How does a protein grip a surface where acidic side chains sit right beside greasy ones? Carboxylates pay a price for leaving water unless they find polar partners, while hydrocarbon surfaces favor a snug nonpolar cover. Our target, a bacterial Hpt domain-containing protein, poses both problems to a nanobody. The structures and binding effects described here are all computed and would need testing at the bench.

The target sequence: MSEEKIVVHIDIDLEDLIPGFLDNRQKDIRNLESALQENDFETLRSIGHNLKGVGGGYGFSGITEMGAEIEKGAKASDPESVSDNVKKLSHYLSSVEIIYDEV

The starting nanobody: QVQLVESGGGSVQPGESLRLSCQASGRFISNLAPAWYRQAPGKQRELVARIRRGGTIVYGDSAWGRFTISRDNTRNTVYLQMTSLNVEDTAVYYCNGFILLDESTLDIGNYWGRGTQVTVSS

Modelled complex:
Amino acid sequence: MSEEKIVVHIDIDLEDLIPGFLDNRQKDIRNLESALQENDFETLRSIGHNLKGVGGGYGFSGITEMGAEIEKGAKASDPESVSDNVKKLSHYLSSVEIIYDEV
Amino acid sequence: QVQLVESGGGSVQPGESLRLSCQASGRFISNLAPAWYRQAPGKQRELVARIRRGGTIVYGDSAWGRFTISRDNTRNTVYLQMTSLNVEDTAVYYCNGFILLDESTLDIGNYWGRGTQVTVSS
């Protein structure tokens, strides 16, 4: 179960920001789940768009990818697609193992 | 949109000095860890110098003792003072920074300039 790790290399100068960054991603998941229950596709789109933008600067390519898919599903008013990608994002966040080095 | 723009490159003779500047423009909070990198023909890009977030300066092996990185936050500018230049310092020099875009969301962009050419020829 927790054997599968997704290795992410992040610049060591960013290390102290990571706990807060990841906490914000957990808040995003809660907000996405709430918006799904309400069929609030504009909120889903907005969060997906933000997720697409925030992951790349750190090196979390998985966040960028899943944010893009969430945004796409929201634009298409496809709650099943959004729900699937929210689950993937949650799994990704629980599976990352961060290695800090000079990038 | 954040942009990093290098200037100050040029051609010099061995033993001479050169000062590079990198100016950041656009909407951002701060450059968390400004750096200079370089890439010589046929070689991998390498770190020249970085000001770490705590203020500690890291120099690459080729720069140690000869180059100085500094910054002026009021002008959003990072400098590289190069002395005792030799032919092996010929390269394109790139400015880099982890730019904090939003304090509440902790949005960060990893930005690179387009580079400035430094040529040292005898």

Numbering runs sequentially along each chain rather than following an antibody scheme, and substitutions are always in the binder. At the start, binder Ala33 in CDR1 and Arg52 and Arg53 in CDR2 gather around target Asp13, with Arg53 also reaching Asp16 and Leu17. In CDR3, Phe98 rests on target Asp11 and Leu14, and the stretch from Ser104 to Ile108 meets target Gly20, Asn24, Val54, Gly57 and Tyr58. This design is our first lead.

For N31L/S104E, the affinity prediction is an improvement over the starting design. Binder position 31, in CDR1, has no lasting contact as either residue, and Glu104 keeps the backbone hydrogen bond that Ser104 made to target Asn24. Elsewhere, binder Ile108 gains packing against target Leu14, while framework Tyr37 loses its hydrogen bond to the target Val103 backbone and Arg53 leaves target Leu17. The benefit may be indirect, and neither substitution can be credited alone. This candidate becomes the current lead.

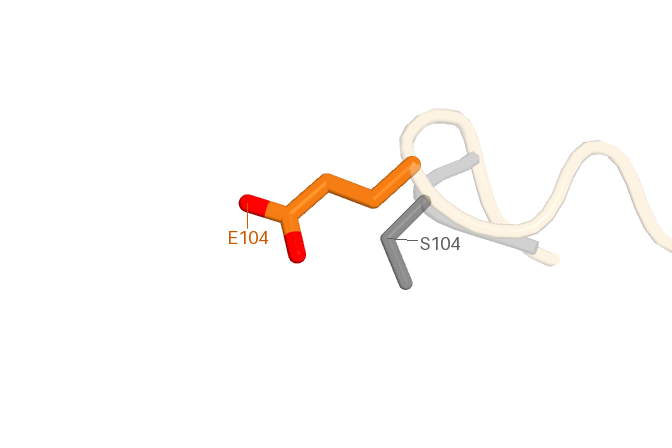
S104E in close-up, with the old side chain gray and the new one orange; target residues, blue in these views, are too distant to appear here. The close-ups each come from a single predicted structure, whose polar contacts are dashed; the text counts only contacts that most of the models share.

R52Y/L106I is expected to weaken binding greatly, and is set aside. In the lead, binder Arg52 forms salt bridges with target Asp11 and Asp13, while Leu106 lies on target Gly20 and hydrogen-bonds through its backbone to Tyr58. The candidate has no reliably placed complex. Tyrosine removes a positive charge among acids, and isoleucine branches closer to the backbone than leucine, so either could be responsible.

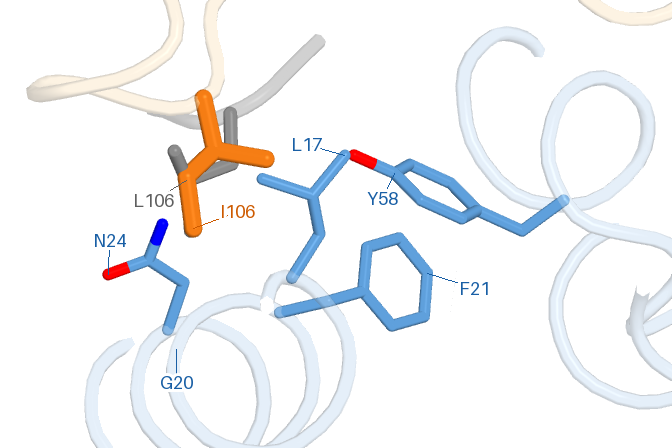
L106I with target Leu17, Gly20, Phe21, Asn24 and Tyr58.

With T105K/I108H, the predicted consequence for complex formation is a large loss, so the lead stands. Binder Thr105 had bonded to target Asn24 through its backbone, and Ile108 had covered target Leu14, Gly57 and Tyr58. No dependable binding arrangement emerges. A polar imidazole plausibly suits that nonpolar patch poorly, though the long, charged lysine may contribute.

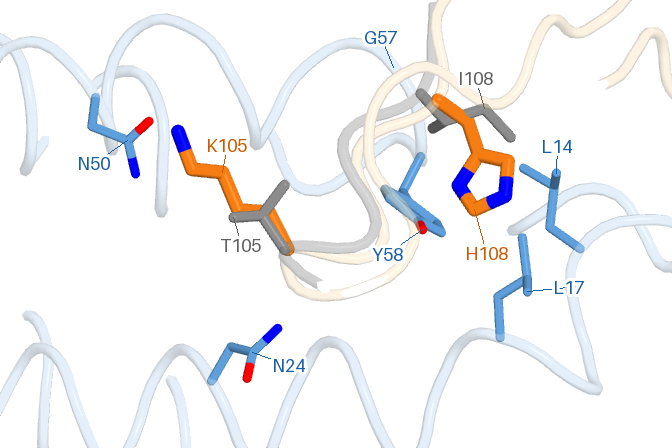
T105K/I108H overlaid on the earlier design's pose, with target Leu14, Leu17, Asn24, Gly57 and Tyr58.

In this model, A33Y/R53I appears to leave the binder much worse at binding, and it is dropped. Binder Ala33 had sat against target Asp13, while Arg53 hydrogen-bonded to that residue and paired with Asp16. The candidate's position on the target is uncertain. Isoleucine cannot replace the salt bridge, and tyrosine may crowd a space that alanine fitted.

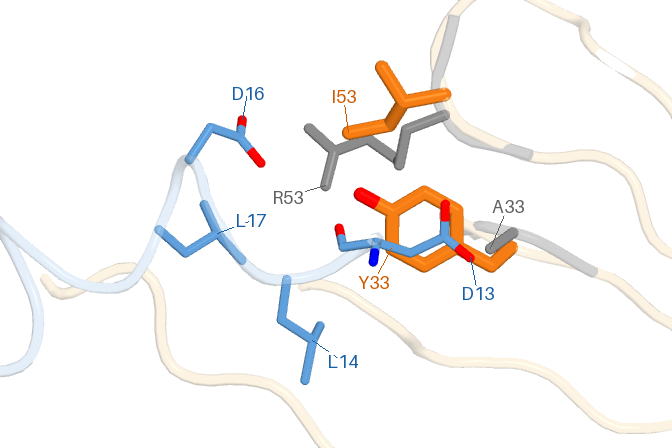
A33Y/R53I superimposed on the earlier design's pose, with target Asp13, Leu14, Asp16 and Leu17.

A33S/F98R falls in the class of compromised predicted affinity, and the lead is kept. Binder Ser33 only grazes target Asp13, where alanine had packed. Arg98 keeps phenylalanine's contacts with target Asp11 and Leu14 and adds a salt bridge to Asp11, but binder Arg52 loses its bridge to Asp13. A new ion pair need not be a net gain: it may come at a neighbor's expense, and arginine is probably a poorer cover for leucine than an aromatic ring.

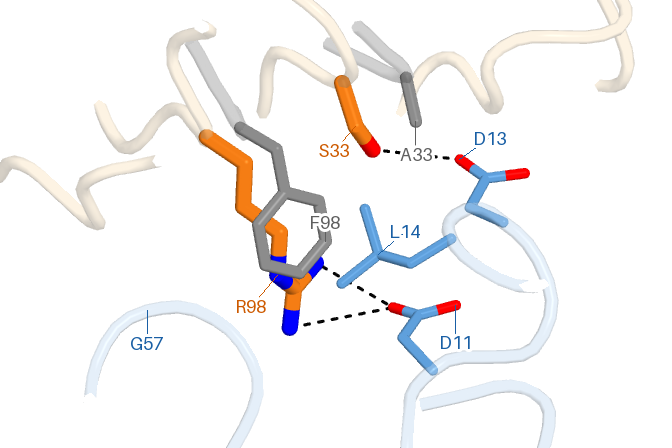
A33S/F98R with target Asp11, Asp13, Leu14 and Gly57.

For A33N/R53K, the affinity forecast is an improvement over the current lead. Binder Asn33 still packs on target Asp13 and now hydrogen-bonds to it, as suits a compact amide beside an acid. Lys53 gives up arginine's hydrogen bond to the Asp13 backbone but keeps its own backbone bond to that residue and the salt bridge to Asp16. Binder Leu106 also picks up target Phe21. Both substitutions are carried forward in the new lead.

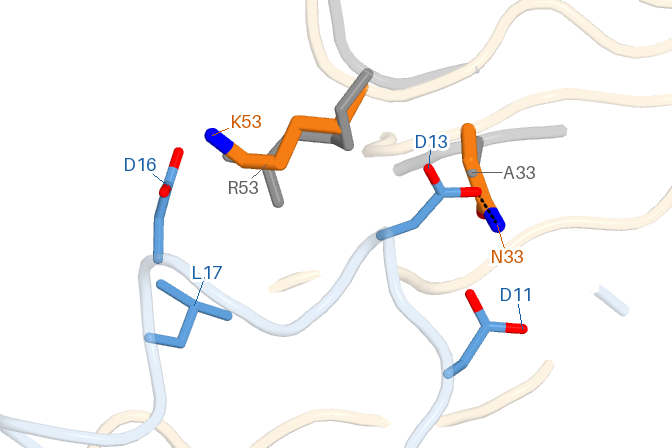
A33N/R53K with target Asp11, Asp13, Asp16 and Leu17.

T105A/I108V is expected to leave binding about as it is, and the lead is unchanged. Binder Ala105 only brushes target Asn24, losing the backbone hydrogen bond that threonine made. Val108, one carbon smaller than isoleucine, still covers target Leu14, Gly57 and Tyr58. Unless the two effects cancel, that bond seems dispensable and the smaller side chain adequate.

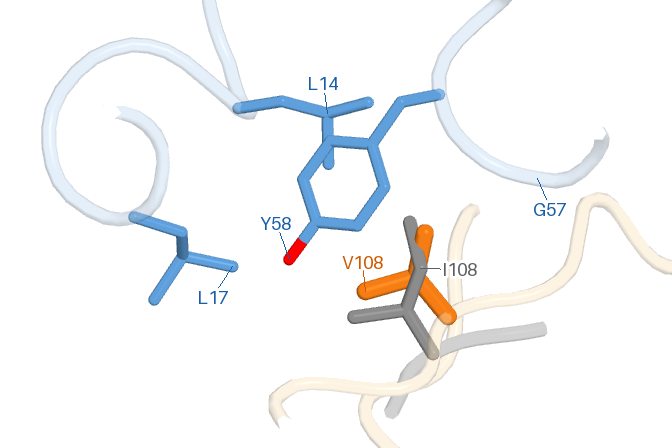
I108V with target Leu14, Leu17, Gly57 and Tyr58.

L106W/I108T brings a large predicted loss in complex formation and is not retained. The lead's Leu106 covers target Gly20 and Phe21, and its Ile108 covers Leu14, Gly57 and Tyr58, but the candidate cannot be placed with confidence. Threonine is about the shape of valine yet brings a hydroxyl to a nonpolar patch, while tryptophan adds considerable bulk. Either could unsettle this part of CDR3.

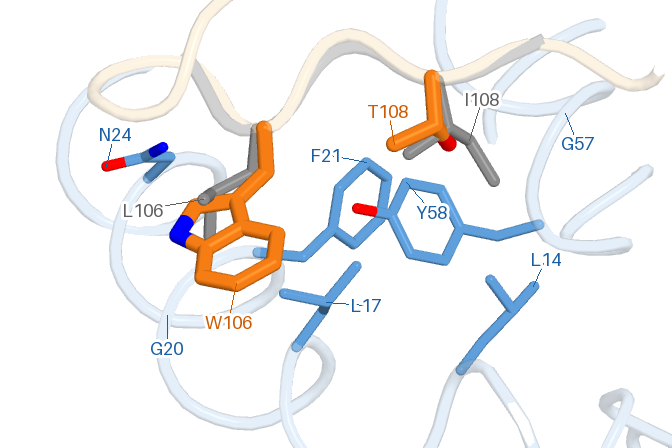
L106W/I108T overlaid on the earlier design's pose, with target Leu14, Leu17, Gly20, Phe21, Gly57 and Tyr58.

As modelled, R50N/L106W leaves the binder far worse at binding, so the lead stays. Binder Arg50, in CDR2, had only skimmed target Asp13 and Val103, and Asn50 has no lasting contact. Trp106 keeps leucine's interactions and adds target Leu17, while binder Arg52 gains a bridge to Asp11. These contacts do not explain the decline. An awkward fit for the indole, or less positive charge near the acids, might.

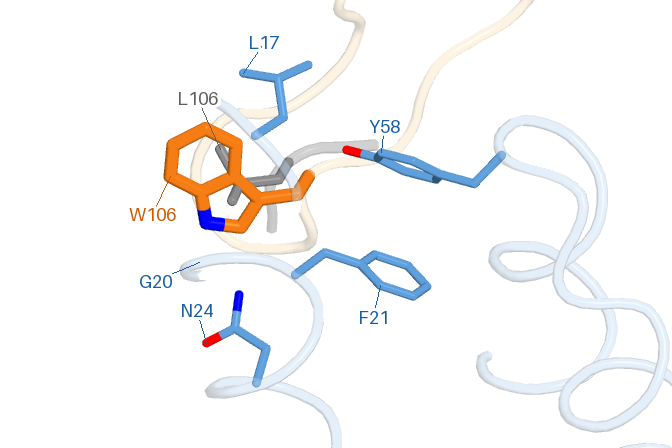
L106W with target Leu17, Gly20, Phe21, Asn24 and Tyr58.

For N33Y/I108V, predicted affinity is severely compromised, and the candidate is discarded. Binder Tyr33 still lies against target Asp13, now hydrogen-bonding to its backbone, and Lys53 loses its own backbone bond to Asp13. Val108 retains only target Tyr58, leaving Leu14 and Gly57. Since valine held all of these in an earlier candidate, the likelier culprit is the large ring at position 33 shifting the binder.

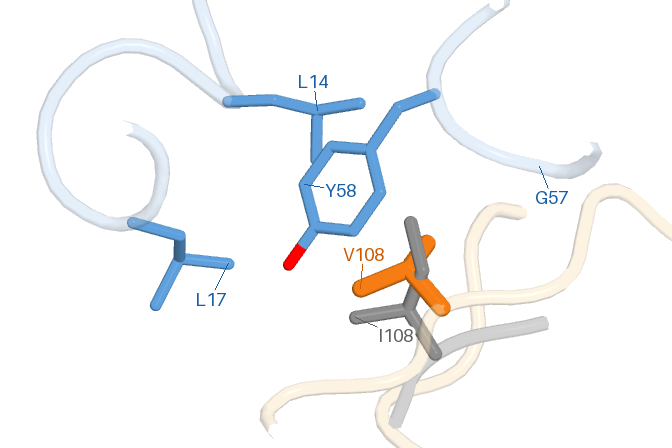
I108V from N33Y/I108V, with target Leu14, Leu17, Gly57 and Tyr58.

For N33I/I108V, the affinity prediction is a steep decline from the current lead, which remains in place. Binder Ile33 packs against target Asp13 and Leu14 but cannot offer asparagine's side-chain hydrogen bond, and Lys53 again loses its backbone bond to Asp13. Val108 keeps Tyr58, leaves Leu14 and meets Gly57 through a hydrogen bond between backbones. A new bridge from binder Arg50 to target Asp11 does not compensate. Pressing a bulky hydrocarbon against Asp13 is probably costly.

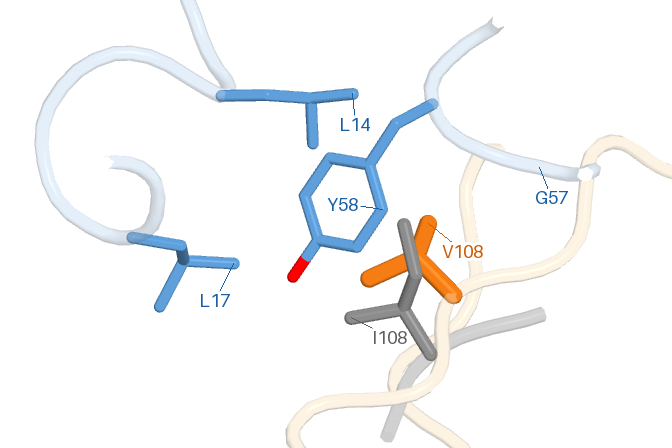
I108V from N33I/I108V, beside target Leu14, Leu17, Gly57 and Tyr58.

E103R/I108V is expected to make little difference to binding, so we keep the lead. Binder position 103, in CDR3, makes no steady contact with either charge, which may be why the reversal is tolerated. Val108 preserves the packing on target Leu14, Gly57 and Tyr58, although binder Leu106 slips off Phe21. Simply adding positive charge does not appear to help.

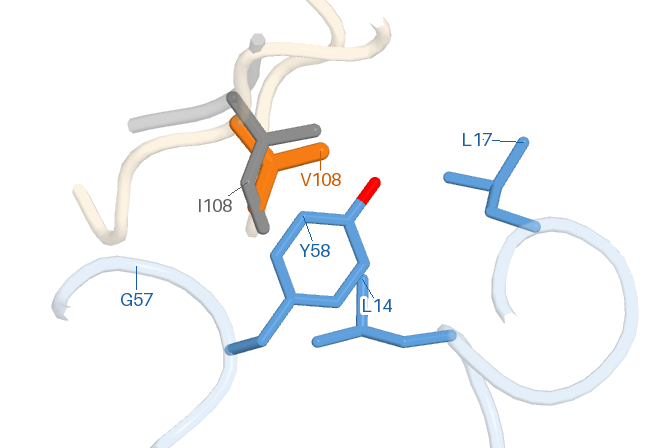
I108V from E103R/I108V, among target Leu14, Leu17, Gly57 and Tyr58.

With L32G/R52F, the computed effect on complex formation is a heavy loss, and neither substitution is kept. Binder Leu32 had lightly touched target Leu14 and Leu17, while Arg52 in this lead lies against Asp13 and pairs with Glu102. No trustworthy arrangement is found. Once more an aromatic ring replaces a charge among acids, though glycine could also loosen CDR1.

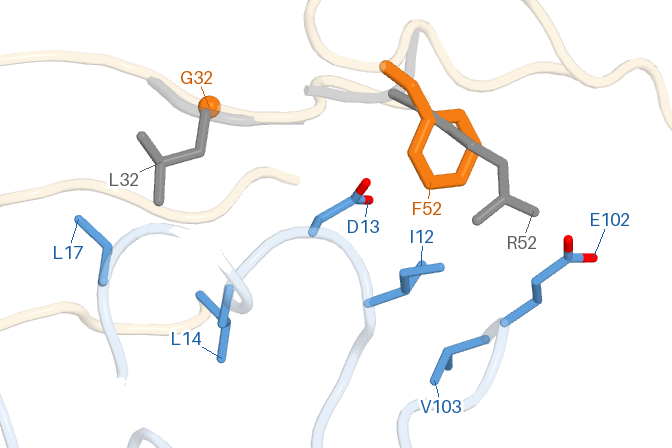
L32G/R52F laid over the earlier design's pose, with target Asp13, Leu14, Leu17, Glu102 and Val103.

In this model, L100A/L106W makes the binder much poorer at binding, and the lead holds. Binder Ala100 loses leucine's glancing contact with target Leu17. Trp106 again spans target Leu17, Gly20 and Phe21 and keeps the backbone bond to Tyr58, so the contacts offer little explanation. Tryptophan here has fared badly with every partner substitution, which casts suspicion on it, although it is never tested alone.

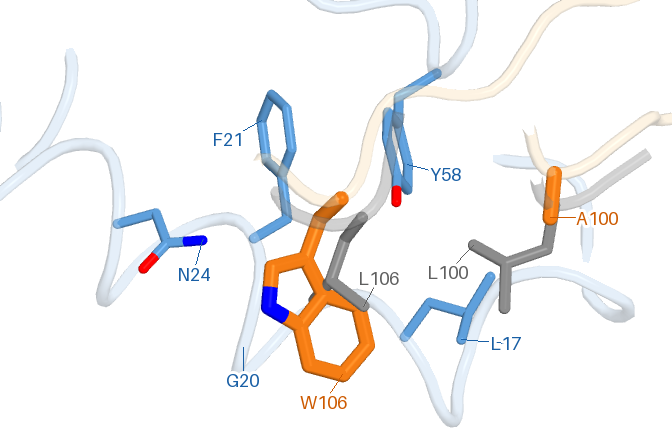
L106W from L100A/L106W, with target Leu17, Gly20, Phe21, Asn24 and Tyr58.

L32I/L106M ranks as compromised in predicted affinity and is passed over. Binder Ile32 packs on target Leu14, which leucine had only grazed. Met106 adds target Leu17 to leucine's contacts. The extra contact does not account for the outcome; perhaps flexible methionine costs more to fix in place, or isoleucine's branching disturbs CDR1.

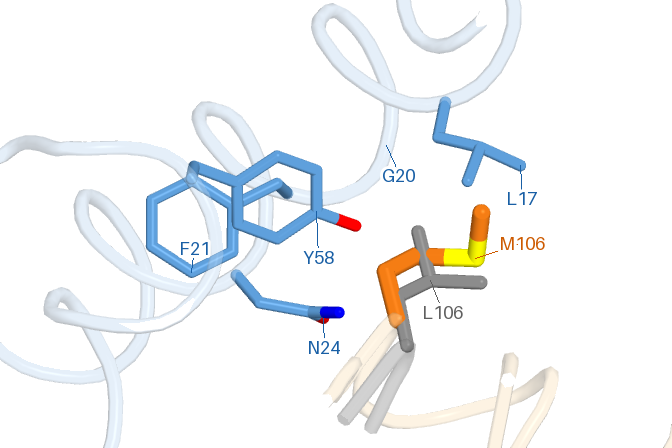
L106M with target Leu17, Gly20, Phe21, Asn24 and Tyr58.

For K53R/I108V, predicted affinity shows no real departure from the current lead, which is retained. Binder Arg53 matches lysine's contacts with target Asp13 and its bridge to Asp16, and Val108 matches isoleucine's packing. Either cation seems to serve, which suggests that the earlier gain from A33N/R53K owed more to the asparagine.

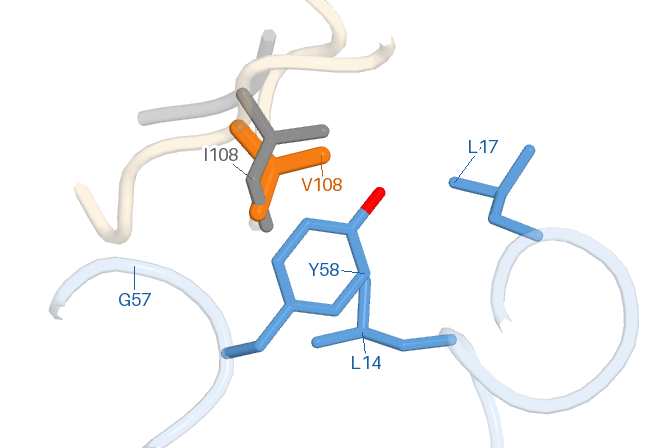
I108V from K53R/I108V, against target Leu14, Leu17, Gly57 and Tyr58.

The best design overall carries N31L/A33N/R53K/S104E. It is predicted to bind far better than the starting nanobody, with moderate confidence in the modelled interface.

Its sequence: QVQLVESGGGSVQPGESLRLSCQASGRFISLLNPAWYRQAPGKQRELVARIRKGGTIVYGDSAWGRFTISRDNTRNTVYLQMTSLNVEDTAVYYCNGFILLDEETLDIGNYWGRGTQVTVSS

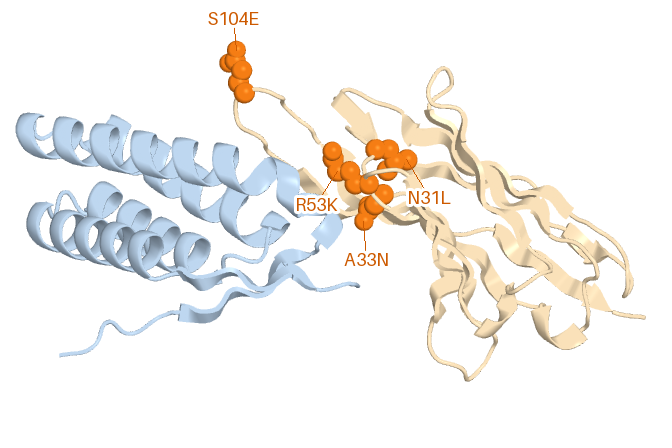
The whole final complex, with the target pale blue, the binder pale orange and the side chains that differ from the start as orange spheres.

The predictions favor a binder that answers each part of this site in kind. Around target Asp13, they favor a compact hydrogen-bonding asparagine at binder position 33, arginine at 52 within reach of Asp13 and Glu102, and lysine or arginine at 53 to pair with Asp16. On the nonpolar side, they favor Phe98 over target Asp11 and Leu14, Leu106 over Gly20 and Phe21, and isoleucine or valine at 108 over Leu14, Gly57 and Tyr58. Binder positions 104 and 105 meet target Asn24 through their backbones and seem less demanding about side chains.

The predictions argue against bulky residues at 33, loss of the positive charge at 52 or 53, polar residues at 108, and replacement of Phe98 or Leu106, with the caution that every substitution was tried in a pair. They also warn against trusting an added contact by itself, since several candidates gain one and are still expected to bind less well.